# Designing a minibinder for a flavodoxin family protein

The target is a flavodoxin family protein from Gammaproteobacteria.

Target sequence: MVIFSTISGTTRKVAQRVAERIGDSKILDARTAMTLVPNHDIRYVLLFCPTYGDEEAEEDFETLLISYDWSALSGTAFAFCELGIYTGYEDFGHGLVDMVRQTLTHHGLRELVPPLSVDTVPITDWAMVDVWADLVSSRLAETA

Starting binder: SEENFTPEDKEYRKKMKKLIREVGKLLRRLQKLFLKNLKLIDIWYEFDDKYNKARREFKKNPKYNEELLKEMEKVYEELKKAVEELEKAAQ

Modelled complex:
């Protein structure tokens, strides 16, 4: 299951690229994901959200993190990709990564791979996205 | 609050914020390496765990803590050495 925020078309495109590469057709924005009844047939959750370096998530994504019944997905694998400006940026890696990882692991989800912080300005680092997607796919195959 | 910080606390906060930034940069450099060599993931997690533990303690209590400063400096020096060696080996 692939979940993304709706702030910009770039986050959707990155989430779609990863979903296609790992062979998953279940792509939801955060608002739609809130309506999904959690169940243990969900084997993994991939999360995508832009950051602007102020540790504040997009509204729908923040609502999902705070309000979704994550404990119903205890034991489920997750991975997080955050989108922003990282190369040459003063404050690297402090946006959403820590909050997302702490929230989901607190509810018993298991981190599948290290989080990705991918540059999307001036252009999206598609090579980095693809390599991370392949890592995700490899780890999912190992746990099958 | 910030208004209750001594000059020593303020210097400590400046040093810790700089170390947090620099270690974060090194973890991103290591990330680029482990995406090409998956054996490096365990190394990334080892440093990431130490880094986040220290960073969370700093956020919880940002007043002078010599042990925490030394721990973050150690993480920085060890990670810097490891990343530089791994980047050289990958060339």

Every structure and binding effect here is a prediction, presumably reasonable but never measured.

## The charged patch and the hydrophobic surface

Q: Binder R55 and R56 both form salt bridges with target D98, and R56 also touches target Q102. What do the mutations R55→Q and R56→D do?

A: Computed binding is about level, so the starting binder remains the parent sequence, the best design so far. Binder Q55 hydrogen-bonds to target D98, perhaps partly replacing the lost bridges.

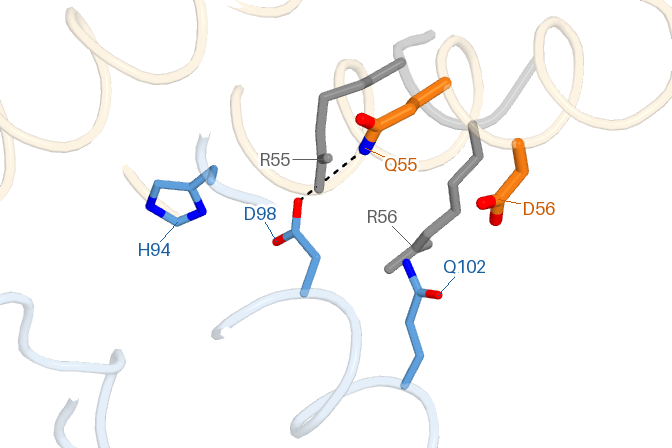
Binder R55→Q and R56→D, with old side chains gray, new ones orange, and target H94, D98 and Q102 blue. Dashes in these pictures mark polar contacts in a single prediction; some don't hold up in repeat predictions, and the text doesn't count them.

Q: Binder F34 rests on target P114, while binder R55 pairs with target D98. How do F34→Q and R55→K fare?

A: The candidate ranks about the same and is set aside. Both new residues preserve those contacts, which may explain the tolerance, although binder R56 loses its partners.

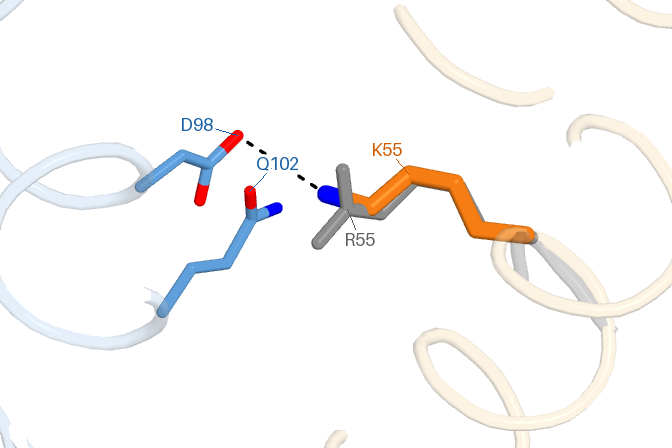
Binder R55→K near target D98 and Q102, with the old binder overlaid on the new pose.

Q: Binder K25 has no steady partner, whereas Y45 touches target P114 and hydrogen-bonds to target E111 and the V113 backbone. What follows from K25→L and Y45→W?

A: Predicted affinity is far lower, and no reliable binding arrangement emerges. Tryptophan is bulkier and lacks tyrosine's hydroxyl, so it may fit this site poorly.

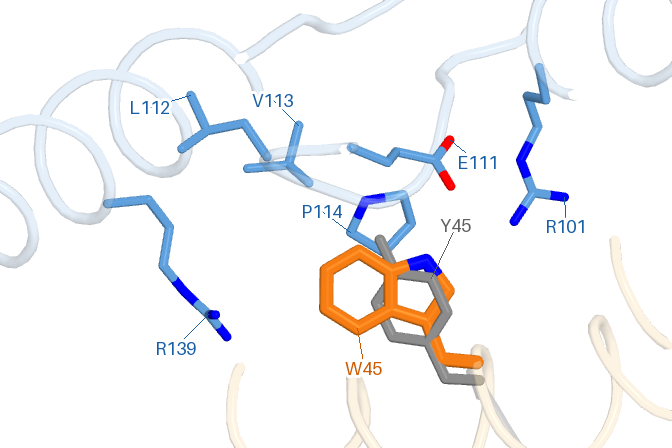
Binder Y45→W near target R101, E111, L112, V113, P114 and R139.

Q: Binder L35 nestles against target M128, V131 and W132; binder Y51 has no regular contact. What about L35→E and Y51→L?

A: Computed binding hardly changes, and the parent sequence stays. Binder E35 only grazes target V131, but the binder shifts and its R21 forms a salt bridge with target D91, possibly compensating.

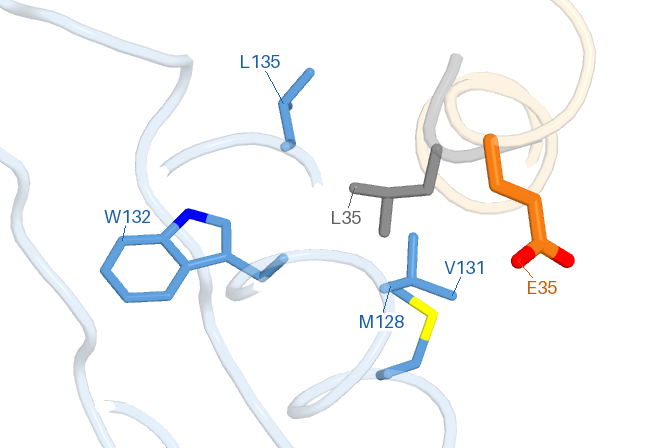
Binder L35→E beside target M128, V131, W132 and L135.

Q: In the binder's first helix, G24 lacks a steady contact and F34 lies against target P114. What happens with G24→D and F34→W?

A: Computed binding goes up sharply, and this candidate becomes the parent sequence. Binder D24 and R55 now hydrogen-bond to target H94, while the larger ring of binder W34 spans target P114 and L135. Polar pairing and extra hydrophobic burial may both contribute.

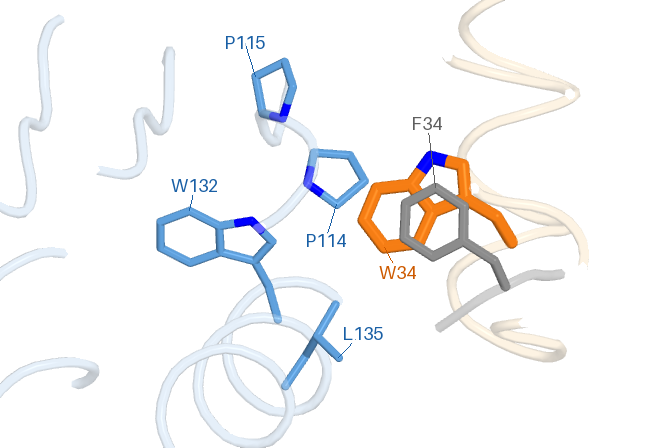
Binder F34→W beside target P114, P115, W132 and L135.

## Along the second helix and its neighbors

Q: Binder Y45 contacts target R101, E111, V113 and P114; binder R55 engages target E55, H94 and D98. How do Y45→A and R55→E compare?

A: The candidate ranks far lower, with no dependable placement on the target. Alanine removes the ring and hydroxyl, and glutamate would face acidic target residues; either could be responsible.

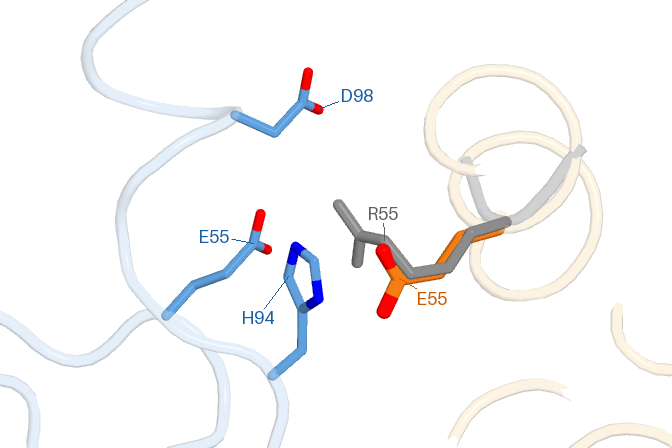
Binder R55→E, overlaid on the earlier pose, near target E55, H94 and D98.

Q: Binder I41 touches target P114, and binder R56 pairs with target D98. What do I41→V and R56→A bring?

A: Predicted affinity is much lower. Valine keeps its contact, but alanine loses the salt bridge, and binder Q31 moves its backbone hydrogen bond from target S117 to P115. The cost may be shared among these changes.

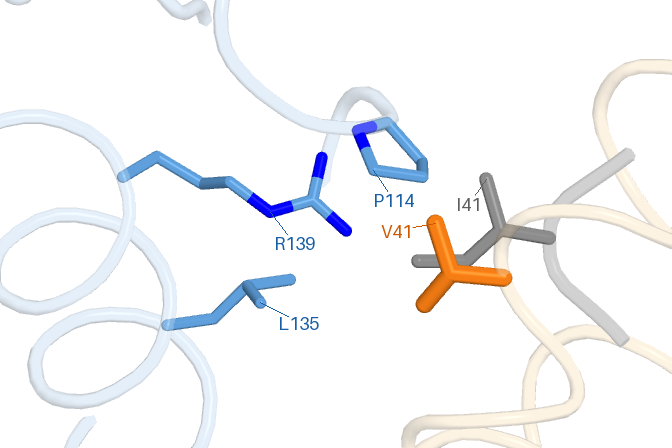
Binder I41→V near target P114, L135 and R139.

Q: Binder K25 brushes target E90, and binder L35 sits among target L116, M128, V131 and W132. What comes of K25→H and L35→T?

A: Computed binding goes down. Histidine grazes target Y89, and the smaller, polar threonine only skims the hydrophobic patch. Looser packing may matter, though glutamate was tolerated here in a shifted pose.

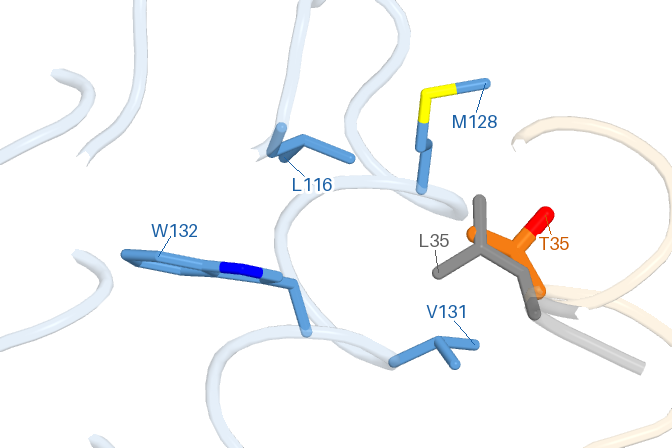
Binder L35→T beside target L116, M128, V131 and W132.

Q: Binder I41 meets target P114, while binder Y51 just reaches target H94. How do I41→W and Y51→T perform?

A: They are predicted to destabilize the complex greatly. Tryptophan covers target V113, P114, L135 and R139, yet binder D24 and R55 lose their hydrogen bonds to target H94, and the bridge to target E55 disappears. Those losses may outweigh the added packing.

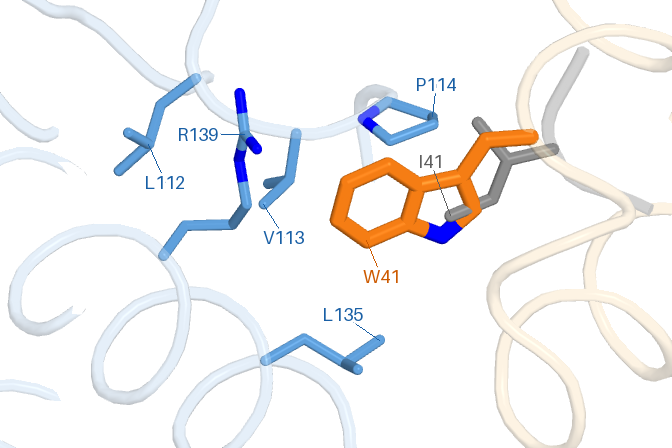
Binder I41→W near target L112, V113, P114, L135 and R139.

Q: Binder I41 contacts target P114, and binder D49 forms a salt bridge with target R101. What about I41→V with D49→P?

A: This candidate ranks far lower. Valine still reaches target P114, but proline gives up the bridge and may distort the helix. Valine, present in both this and an earlier setback, could also contribute.

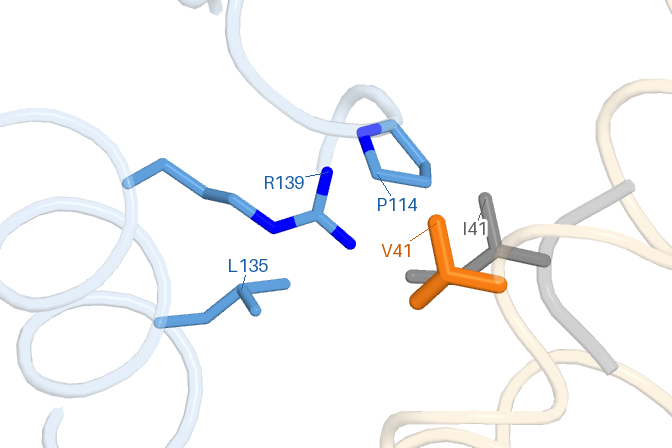
Binder I41→V with target P114, L135 and R139.

Q: Binder Y45 lies against target R101, E111, V113 and P114, and binder K59 pairs with target E55. What do Y45→N and K59→H do?

A: Computed binding goes down steeply, leaving the binder's position uncertain. Asparagine probably lacks tyrosine's reach, and mostly neutral histidine is a poor substitute for lysine's charge.

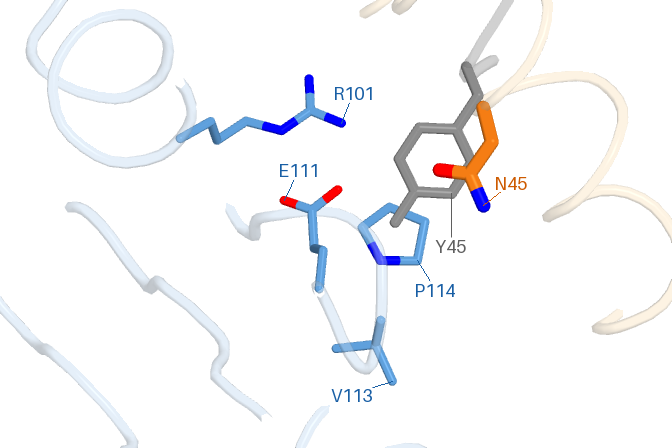
Binder Y45→N near target R101, E111, V113 and P114.

Q: Starting from those same contacts, how do binder mutations Y45→E and K59→N fare?

A: Predicted affinity is far lower, again without a trustworthy pose. Glutamate may repel target E111, and asparagine cannot form a salt bridge. Every Y45 replacement has ended this way, which implicates the tyrosine, although none was tested alone.

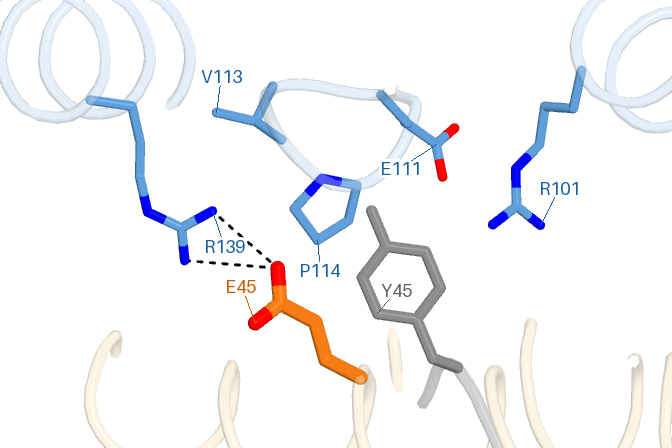
Binder Y45→E near target R101, E111, V113, P114 and R139.

Q: Binder N52 leans on target D98, and binder R55 contacts target E55, H94 and D98. What follows from N52→G and R55→P?

A: The candidate ranks lower. Glycine makes no lasting contact, and proline merely brushes target H94. Lost salt bridges and two residues that disfavor helices are plausible causes.

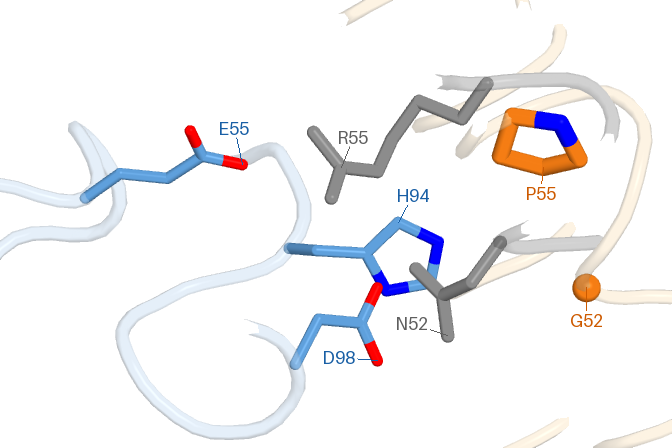
Binder R55→P and N52→G near target E55, H94 and D98.

Q: Binder K25 grazes target E90, while binder D49 pairs with target R101. What happens with K25→F and D49→E?

A: The pair is predicted to destabilize the complex. Phenylalanine settles against target E90, but glutamate loses the bridge despite keeping the charge, suggesting that side-chain length matters.

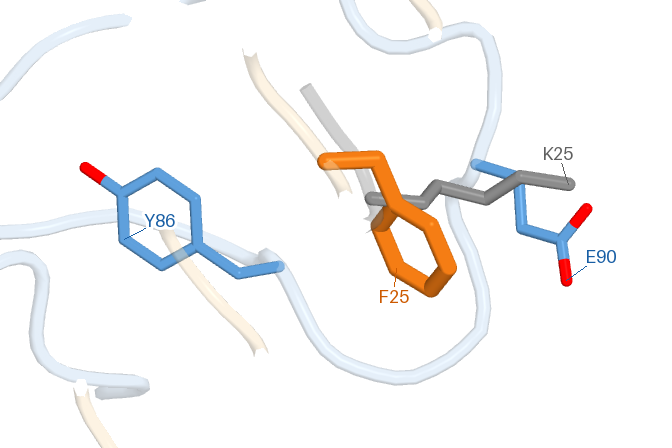
Binder K25→F beside target Y86 and E90.

Q: Binder L38 rests on target L135, and binder I41 on target P114. How do L38→P and I41→F compare?

A: Predicted affinity is higher, making this the new parent sequence. Phenylalanine covers target V113, P114, L135 and R139, and binder W34 gains target P115 and W132. Unlike in the I41→W candidate, binder D24 keeps its hydrogen bond. Proline scarcely touches target L135 but may be tolerated near the helix's start. Broader aromatic packing probably helps, though neither mutation can be credited alone.

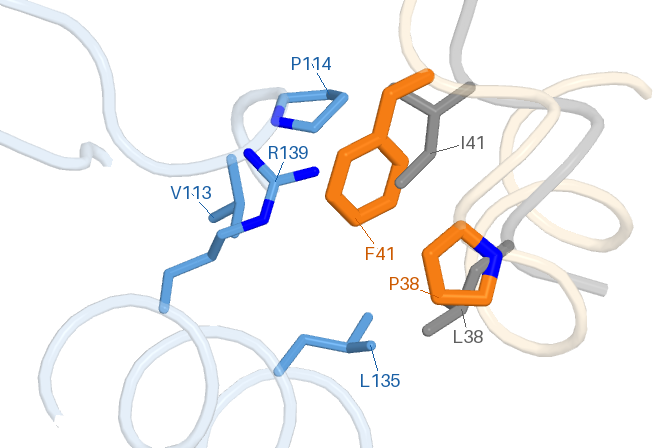
Binder I41→F and L38→P near target V113, P114, L135 and R139.

## Around the target's strand and loops

Q: Binder D24 hydrogen-bonds to target H94; binder Q31 touches target L116 and hydrogen-bonds to the target's S117 backbone. What do D24→R and Q31→Y bring?

A: Computed binding goes far down, and no convincing complex is predicted. Both replacements are larger and may disrupt these closely fitted hydrogen bonds.

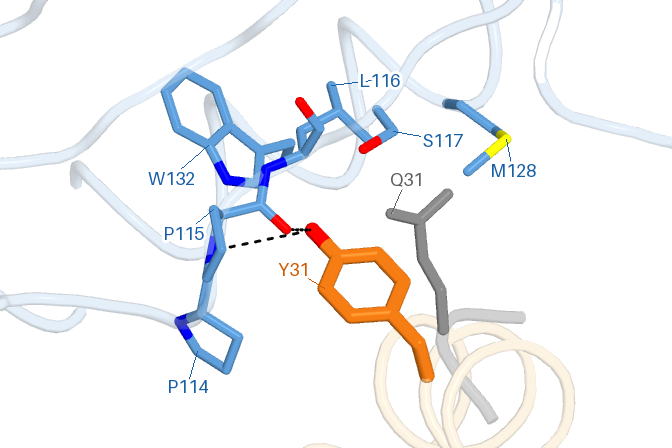
Binder Q31→Y near target P114, P115, L116, S117, M128 and W132.

Q: Binder R28 lies against target Y86, and binder N52 against target D98. What comes of R28→I and N52→K?

A: The candidate ranks much lower. Isoleucine retains target Y86 and lysine meets target H94, but the binder shifts. Its W34 and F41 both lose target L135, which may explain the drop.

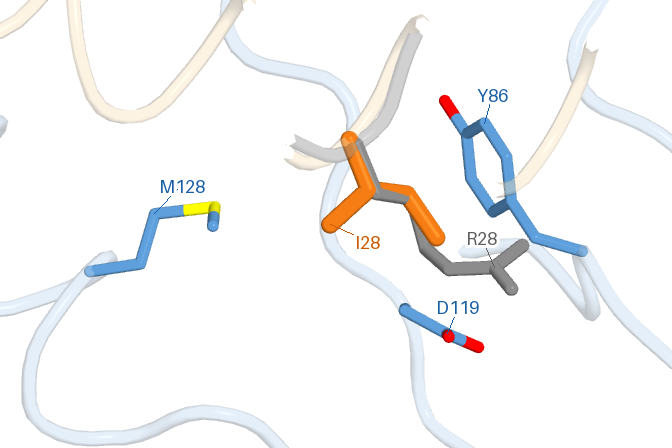
Binder R28→I near target Y86, D119 and M128, with the old binder overlaid on the new pose.

## The whole interface

The best design carries G24→D, F34→W, L38→P and I41→F, and its predicted affinity is far higher than the starting binder's.

Final binder: SEENFTPEDKEYRKKMKKLIREVDKLLRRLQKLWLKNPKLFDIWYEFDDKYNKARREFKKNPKYNEELLKEMEKVYEELKKAVEELEKAAQ

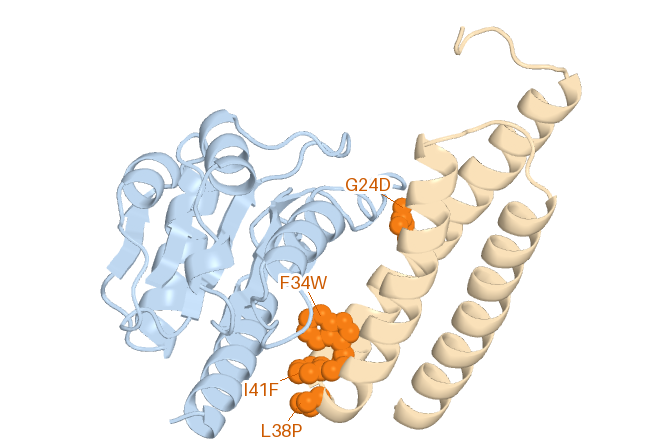
The final complex, with the target pale blue, the binder pale orange and side chains changed from the start as orange spheres.

The predictions favor an aromatic cluster around target P114, built from binder W34, F41, W44 and Y45, with W34 and F41 also reaching target L135. Tyrosine at binder position 45 looks especially worth keeping, as it combines ring packing with a hydrogen bond to the target's V113 backbone. Binder L35 covers the neighboring hydrophobic patch but appears less essential.

They also favor well-fitted polar partners: binder D24 for target H94, binder Q31 for the target's S117 backbone, and binder D48 and D49 for target R101. Positively charged binder R55, R56 and K59 complement target E55 and D98, although the starting design tolerated glutamine or lysine at binder position 55.

Because the mutations came in pairs, the warnings are tentative. The predictions disfavor replacing binder Y45, putting valine or tryptophan at position 41, enlarging D24 and Q31, placing proline mid-helix, and gaining packing at the expense of polar contacts.